# Fitting a minibinder to a putative acyl-CoA N-acyltransferase

A tyrosine on a β-strand marks this site on a putative acyl-CoA N-acyltransferase from Gammaproteobacteria. With a nearby phenylalanine, a proline and the side of a helix, it forms a hydrophobic surface bordered by charged residues. A 69-residue minibinder was modelled against that surface, approaching it with a helix and a β-sheet.

Target sequence: MQVSLKPMNEEKFREYLNLAIPTYTKNNIESGRWDENGSLEKSKKEYDHLLPEGLESKNNYLFNVIEHNNNNNVGYIWVKVDSKSAFIYDIGIFEDYRRKGYAKSALNLIEGVVAKLGVTSIGLHVFHQNSGAQDLYNNLGYQVVSHNMCKVIST

Starting binder sequence: MEEIVLRLADPEGAREAFLAVYRLARARGFDIVVYLNPLDEDDDRYEIEVDIRDGDRSYIIRLRLEDDN

A model of the two together, with the target as the first chain:
Amino acid sequence: MQVSLKPMNEEKFREYLNLAIPTYTKNNIESGRWDENGSLEKSKKEYDHLLPEGLESKNNYLFNVIEHNNNNNVGYIWVKVDSKSAFIYDIGIFEDYRRKGYAKSALNLIEGVVAKLGVTSIGLHVFHQNSGAQDLYNNLGYQVVSHNMCKVIST
Amino acid sequence: MEEIVLRLADPEGAREAFLAVYRLARARGFDIVVYLNPLDEDDDRYEIEVDIRDGDRSYIIRLRLEDDN
Repeated sequence: MQVSLKPMNEEKFREYLNLAIPTYTKNNIESGRWDENGSLEKSKKEYDHLLPEGLESKNNYLFNVIEHNNNNNVGYIWVKVDSKSAFIYDIGIFEDYRRKGYAKSALNLIEGVVAKLGVTSIGLHVFHQNSGAQDLYNNLGYQVVSHNMCKVIST
Repeated sequence: MEEIVLRLADPEGAREAFLAVYRLARARGFDIVVYLNPLDEDDDRYEIEVDIRDGDRSYIIRLRLEDDN
């Protein structure tokens, strides 16, 4: 067992949001889904909708990923669990800990947890430009179920 | 250190137990970590282990389905 999951407290949740909201905004701009104008406010609004009670939001679990050897916080994972399905809204490994297998370990761990809770399918979204994450998910048995596509037709 | 093994009849019971522990830890500020442990080296059966630290006191809750025996 290389990693464990530790529920975020309010301090860690605030730190997570300070990282995640700008990152999500940047990814949406880079992918072409959003223009830059007003995008940060749009991202904040989306997070408020998804987590209306923050850490207390029903069926949402937010964890830090803790590595075993030194108990370092190496990343985070946010999963929503309904009765038979789960959805990973976010997973990340902090830059200094990447390429060490921690993301794979965290995914294996969360899949095992939710399976014990009765979940039979787990999904996620990955941005087109994130080929490294796509490779990881393919190697773990995730399959593409659909594509969201867009085209800028005028300016 | 104290240890409690919960043997639950079905996954719905396991979900309720896990959620209760998760919510309690958050409400009381307990330091918890979650692991998976294999129950048999030659079998796919496993448990959810929740380690709880409240100051100097430590507790382990092990969540198992009845057919994990």

Every structure and binding outcome described here was computed, not measured. Each variant was made from the best design so far, called the template, and compared with it. Replacements always refer to the binder.

## 1. Tyr46→Glu

Tyr46, on the binder's third strand, lay against target Gly112 and Lys116 and hydrogen-bonded to the Gly112 backbone. Glutamate in its place was predicted to impair binding. Only a hydrogen bond from the residue's own backbone to Lys116 remained. A negative charge near a lysine can look attractive, but it apparently could not make up for the lost ring.

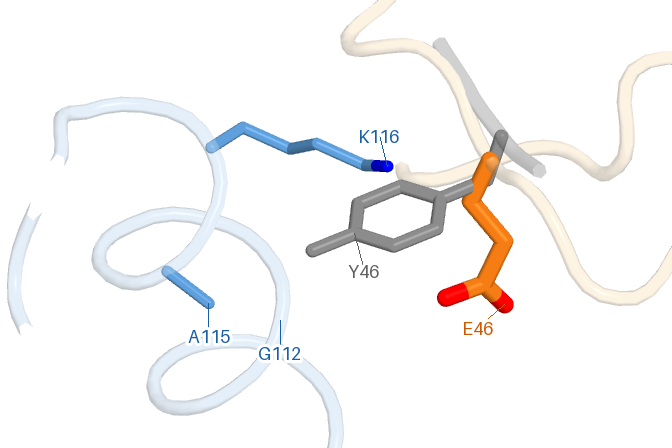
Tyr46→Glu beside target Gly112, Ala115 and Lys116, with the old side chain gray, the new one orange and target residues blue. Here and below, any dashes link polar atoms that lie close in one sampled model; the description keeps to bonds found in a majority of the models.

## 2. Leu19→Ala

Leu19, on the binder's helix, rested on target Tyr61. Shortening it to alanine was predicted to improve binding, and this variant became the template.

Ala19 hardly reached Tyr61, but binder Phe18 gained contact with target Phe63. Binder Arg15 also left target Asn59 for Ser83 and the Leu117 backbone. Removing bulk may have let the helix settle more favorably.

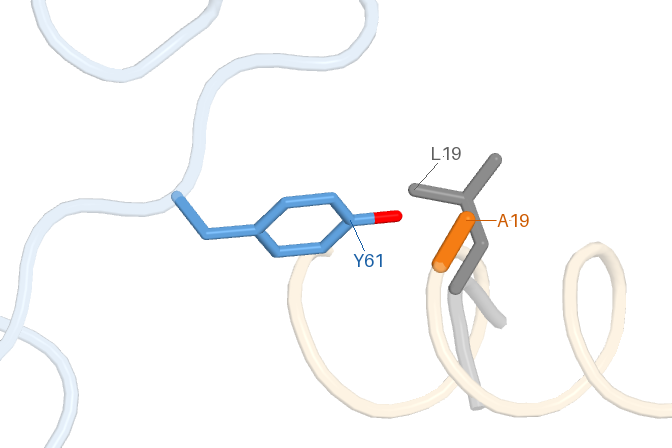
Leu19→Ala next to target Tyr61.

## 3. Tyr46→Lys

This replacement put a positive charge where the tyrosine had covered target Gly112 and Lys116. It was predicted to be damaging. Like glutamate, lysine kept only the backbone hydrogen bond to Lys116, and binder Leu36 also lost target Leu109. Since opposite charges fared alike, the likely cause was the loss of tyrosine's packing and its bond to Gly112.

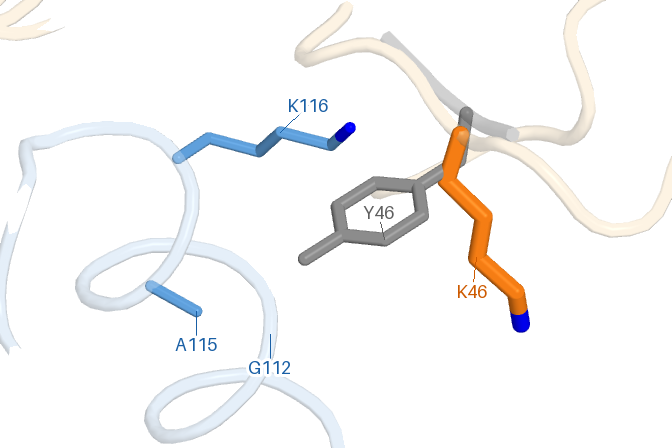
Tyr46→Lys with target Gly112, Ala115 and Lys116.

## 4. Phe18→Gln

From the binder's helix, Phe18 reached among target Tyr61, Phe63, Val113 and Leu117. Glutamine was predicted to impair binding severely. The variant could not be placed reliably on the target, so its contacts were unknown. A polar amide was probably a poor substitute for a ring that bridged hydrophobic residues of the target's strand and helix.

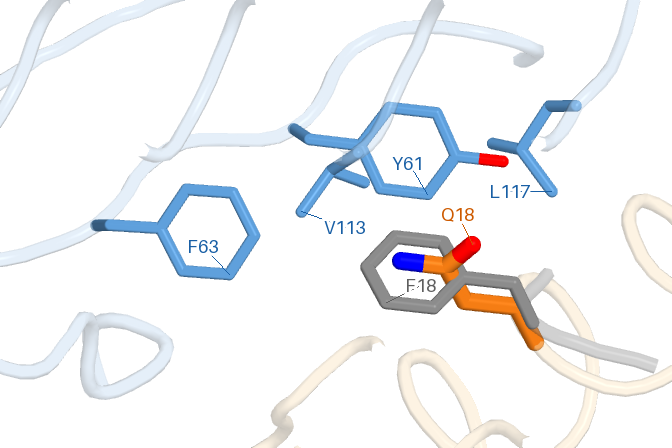
Phe18→Gln among target Tyr61, Phe63, Val113 and Leu117.

## 5. Pro11→Val

Pro11, near the start of the binder's helix, touched target Leu117 and Gly118. The change to valine was predicted to be highly damaging.

Valine kept both contacts, but the backbone hydrogen bond to target Leu5 moved from binder Val34 to Ile32, and binder Phe18 lost target Phe63. Proline restricts the backbone, so it may have helped position distant parts of the interface.

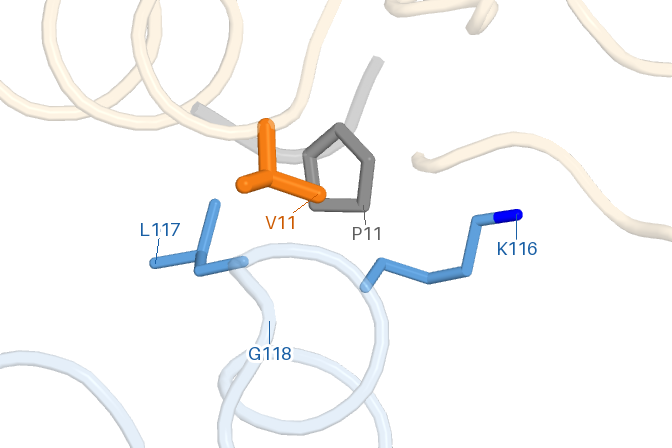
Pro11→Val near target Lys116, Leu117 and Gly118.

## 6. Phe18→His

Histidine offered a different ring to the target pocket that Phe18 occupied, lined by Tyr61, Phe63, Val113 and Leu117. Binding was predicted to be greatly impaired, and no dependable arrangement of the complex emerged. Histidine is smaller and more polar than phenylalanine, which suggested that aromatic character alone was not enough here.

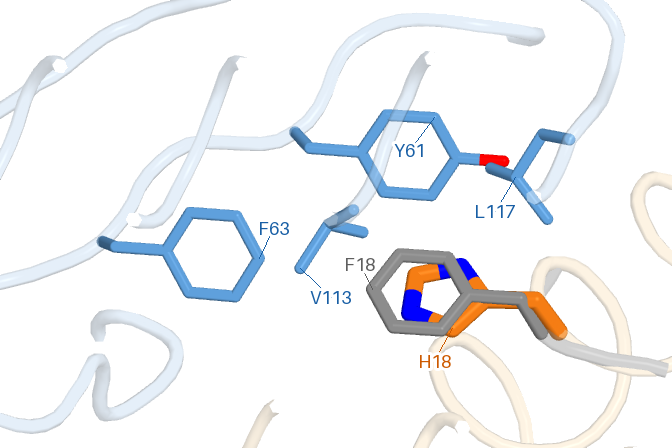
Phe18→His with target Tyr61, Phe63, Val113 and Leu117.

## 7. Arg15→Gln

Arg15, on the binder's helix, touched target Ser83 and Leu117 and hydrogen-bonded to their backbones. Glutamine was predicted to be damaging.

It preserved those interactions and added target Val81, so the local contacts did not explain the result. The cost may have arisen elsewhere, since binder Tyr46 lost its packing and hydrogen bond with target Gly112.

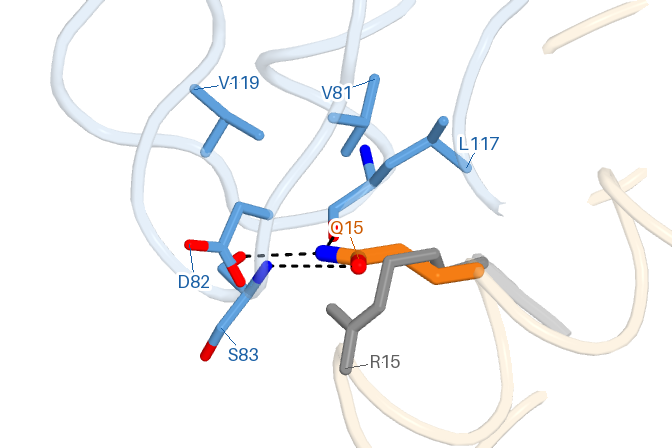
Arg15→Gln beside target Val81, Ser83 and Leu117.

## 8. Tyr22→Glu

Tyr22, one helical turn beyond Phe18, nestled against target Pro7, Tyr61 and Phe63 and hydrogen-bonded to the Leu62 backbone. Replacing it with glutamate was predicted to impair binding sharply.

Glu22 still met Pro7 and Tyr61 but lost Phe63 and the hydrogen bond. Binder Phe18 and Tyr46 also lost target Val113 and Gly112, respectively. A carboxylate was probably costly to bury on this largely nonpolar surface.

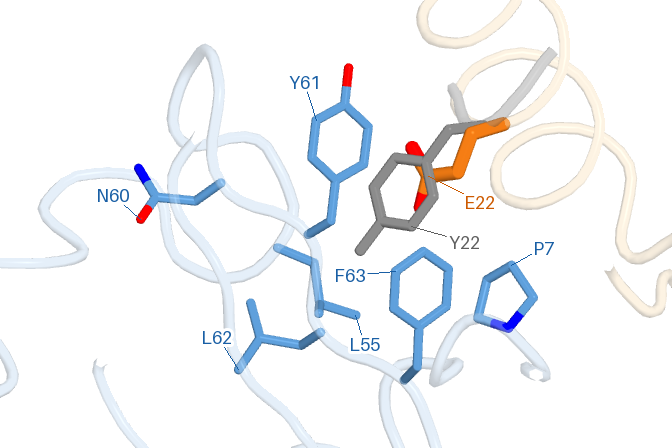
Tyr22→Glu with target Pro7, Tyr61, Leu62 and Phe63.

## 9. Asp68→Glu

Asp68, in the binder's tail, formed a salt bridge with target Lys116. The longer glutamate was predicted to be tolerated, with essentially no change in binding, and the template kept aspartate. Glu68 made no lasting contact with the target, suggesting that this peripheral salt bridge contributed little.

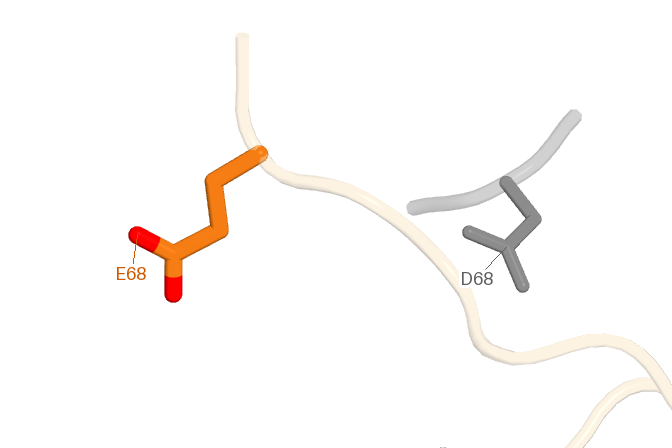
Asp68→Glu, with the old binder laid onto the new pose and no target residue close enough to draw.

## 10. Arg15→Glu, Tyr22→Phe and Ile32→Met

In the template, Arg15 bonded to the backbones of target Ser83 and Leu117, and Tyr22 to that of Leu62. Ile32, on the binder's second strand, touched target Pro7. Together, the replacements were predicted to be very damaging.

Glu15 retained only packing against Leu117, Phe22 kept the ring contacts without the hydrogen bond, and Met32 still touched Pro7. Losing the bonds to the target's backbone was a plausible cause, although no single replacement could be blamed.

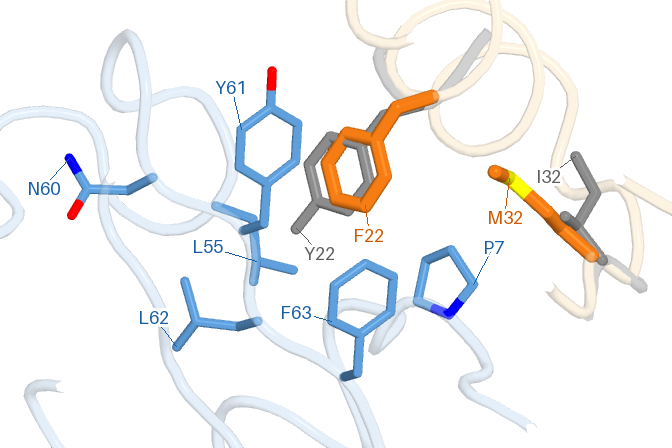
Tyr22→Phe and Ile32→Met near target Pro7, Tyr61, Leu62 and Phe63.

## 11. Pro11→Ser, Ala14→Gln and Ile48→Val

These positions surrounded the end of the target's helix. Pro11 met target Leu117 and Gly118, Ala14 grazed Lys116 and Leu117, and Ile48, on the binder's third strand, leaned on Val113 and Lys116. The combination was predicted to impair binding greatly.

Ser11 lost Gly118, while Gln14 and Val48 kept their predecessors' contacts. Binder Tyr46 lost its hydrogen bond to target Gly112. These modest changes did not readily explain so large an effect, though losing proline's rigidity may have contributed.

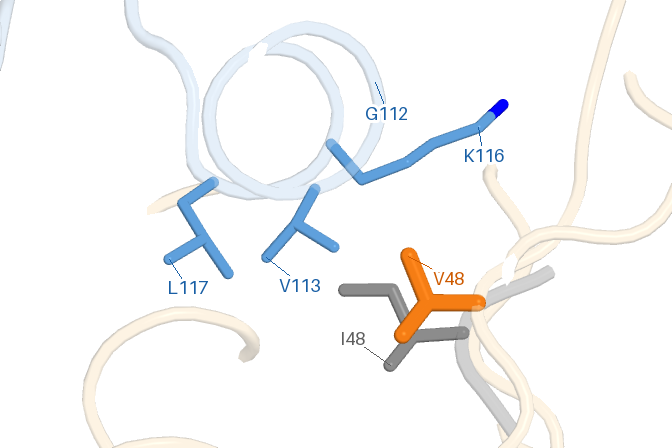
Ile48→Val beside target Gly112, Val113, Lys116 and Leu117.

## 12. Ile32→Ala

Ile32 sat against target Pro7, close to where the binder's second strand paired with the target. Alanine was predicted to be advantageous, and it joined Ala19 in the template.

Ala32 only brushed target Leu5, Lys6 and Pro7, while binder Val33 gained contact with target Ser4. A smaller side chain may have let the paired strands fit together more comfortably.

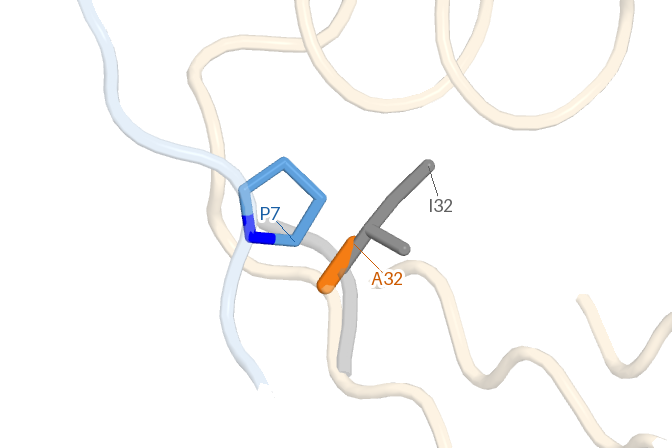
Ile32→Ala next to target Pro7.

## 13. Tyr22→Phe, Ala32→Met and Val34→Tyr

Tyr22 bonded to the backbone of target Leu62, Ala32 lay lightly beside target Pro7, and Val34 touched target Leu5 and paired with its backbone. This variant was predicted to impair binding.

Met32 packed against Pro7, and Tyr34 kept the backbone pairing while reaching target Pro7 and Phe63. Phe22 held its ring contacts but lacked the hydrogen bond. Either the missing hydroxyl or crowding around Pro7 could have been responsible.

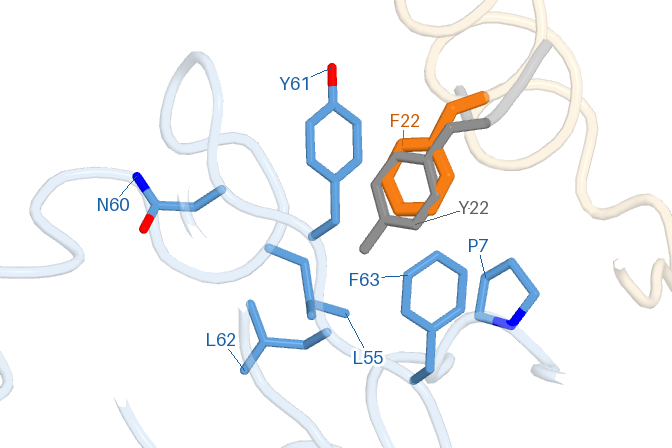
Tyr22→Phe with target Pro7, Tyr61, Leu62 and Phe63.

## 14. Arg15→Ala, Tyr35→Thr and Arg62→Tyr

Arg15 engaged target Ser83 and Leu117, and Tyr35, on the binder's second strand, touched target Ser4. Binder Arg62, on the fourth strand, had no consistent target partner. The set was predicted to improve binding, and all three replacements entered the template.

Ala15 kept only packing against Leu117, Thr35 skimmed target Val3, Ser4 and Leu109, and Tyr62 still had no regular contact. The contacts did not explain the gain, and credit could not be divided. Arg15's hydrogen bonds were evidently dispensable in this combination.

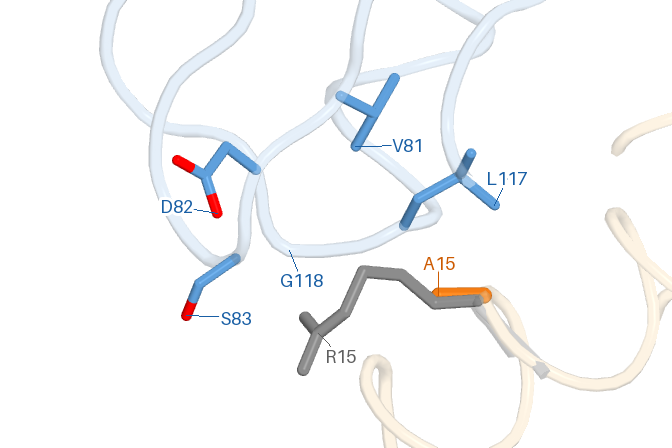
Arg15→Ala near target Ser83, Leu117 and Gly118.

## 15. Ala14→Arg

Ala14, on the binder's helix, made only glancing contact with target Lys116 and Leu117. Arginine there was predicted to be severely damaging.

It packed against both residues and hydrogen-bonded to the Lys116 backbone, while binder Asp68 lost its salt bridge. That bridge had seemed expendable in variant 9, so crowding or a positive charge beside Lys116 was the likelier cause.

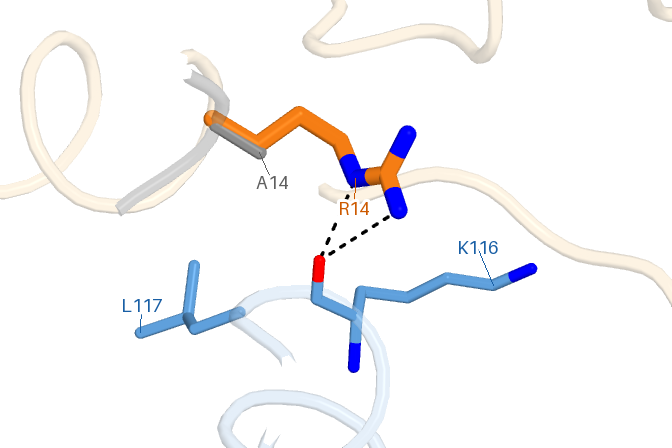
Ala14→Arg beside target Lys116 and Leu117.

## 16. Pro11→Asp, Ala27→Arg and Tyr46→Gln

In this template, Pro11 touched target Gly118 and Tyr46 covered target Gly112 and Lys116. Ala27, late in the binder's helix, had no stable target contact. Binding was predicted to be impaired by the three replacements.

Asp11 and Arg27 formed salt bridges with target Lys84 and Glu56, respectively, but Gln46 kept only its backbone bond to Lys116. Binder Ala15 and Asp68 also lost their contacts. The new charge pairs may have been too weak to offset the lost packing and rigidity.

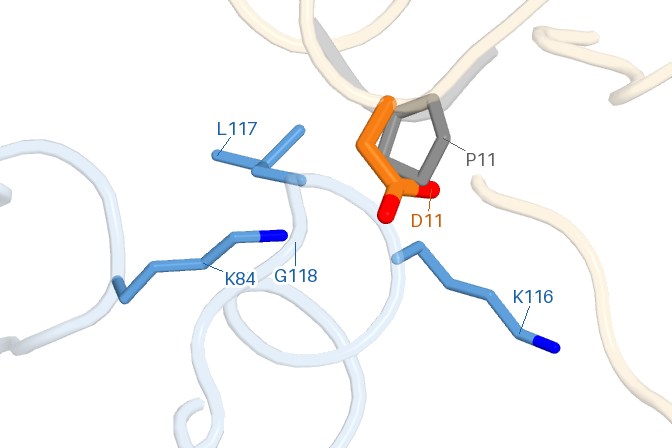
Pro11→Asp with target Lys84, Lys116, Leu117 and Gly118.

## 17. Asp31→Leu

Asp31, on the binder's second strand, formed a salt bridge with target Lys6. Leucine was predicted to be damaging. It scarcely reached Lys6 and could not complement its charge, which suggested that this bridge, beside the paired strands, mattered more than the one in the tail.

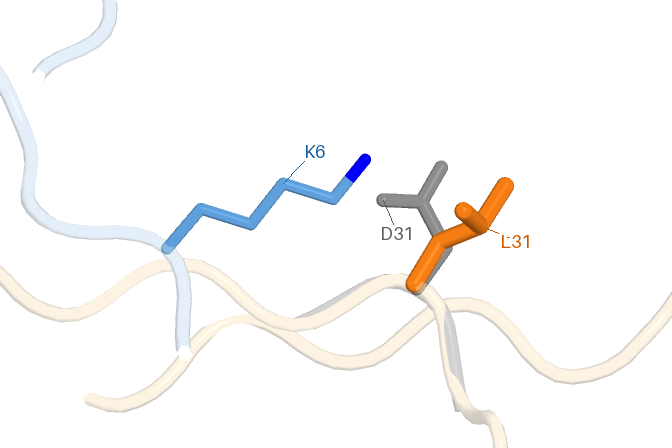
Asp31→Leu next to target Lys6.

## 18. Pro11→Arg, Phe18→Val and Tyr22→Arg

Pro11 touched target Gly118, while Phe18 and Tyr22 together covered target Pro7, Tyr61, Phe63, Val113 and Leu117. Replacing all three was predicted to impair binding drastically. The modelling yielded no trustworthy placement of the binder. Removing both rings probably dismantled the hydrophobic center of the interface, though the individual effects could not be separated.

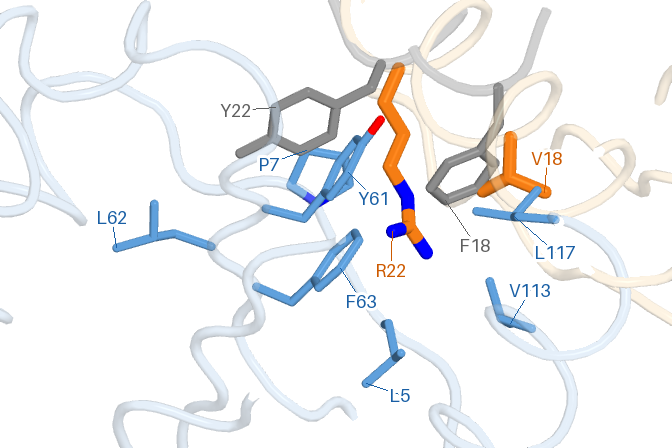
Tyr22→Arg and Phe18→Val, with the variant laid onto the earlier design's pose, near target Pro7, Tyr61, Phe63, Val113 and Leu117.

## What this target wants from a binder

The best design was variant 14, carrying Arg15→Ala, Leu19→Ala, Ile32→Ala, Tyr35→Thr and Arg62→Tyr. Together, these were predicted to improve binding greatly over the start, and the interface was modelled with confidence.

Final binder sequence: MEEIVLRLADPEGAAEAFAAVYRLARARGFDAVVTLNPLDEDDDRYEIEVDIRDGDRSYIIYLRLEDDN

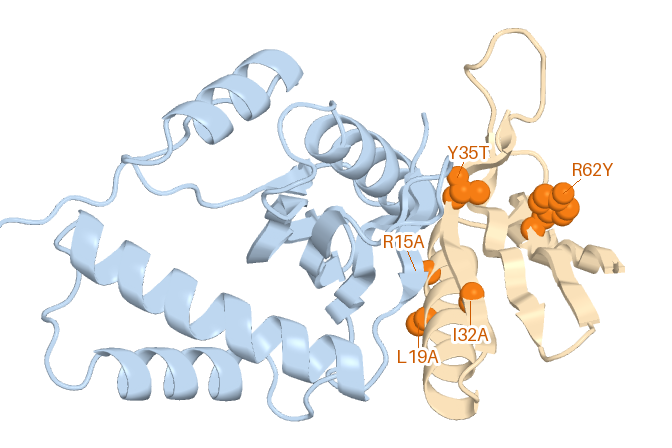
The final complex, with the target pale blue, the binder pale orange and side chains that differ from the start as orange spheres.

The predictions favored three aromatic anchors on the binder. Phe18 filled the hydrophobic patch of target Tyr61, Phe63, Val113 and Leu117. Tyr22 and Tyr46 each combined ring packing with a hydrogen bond to the target's backbone, at Leu62 and Gly112 respectively.

Around them, the predictions favored a rigid proline at binder position 11, an acidic residue at 31 facing target Lys6, and small side chains at 14, 19 and 32. Alanine at 15 was favored only as part of a combination. The final model also retained Val34's backbone pairing with target Leu5, hydrophobic packing by Leu36 and Ile48, and Arg26's salt bridge with target Glu56, though none was tested alone.

The predictions argued against polar or charged substitutes for the anchors, against replacing Pro11, and against arginine at position 14. Extra contacts did not guarantee better predicted binding, which benefited instead from keeping the anchors and trimming selected neighbors.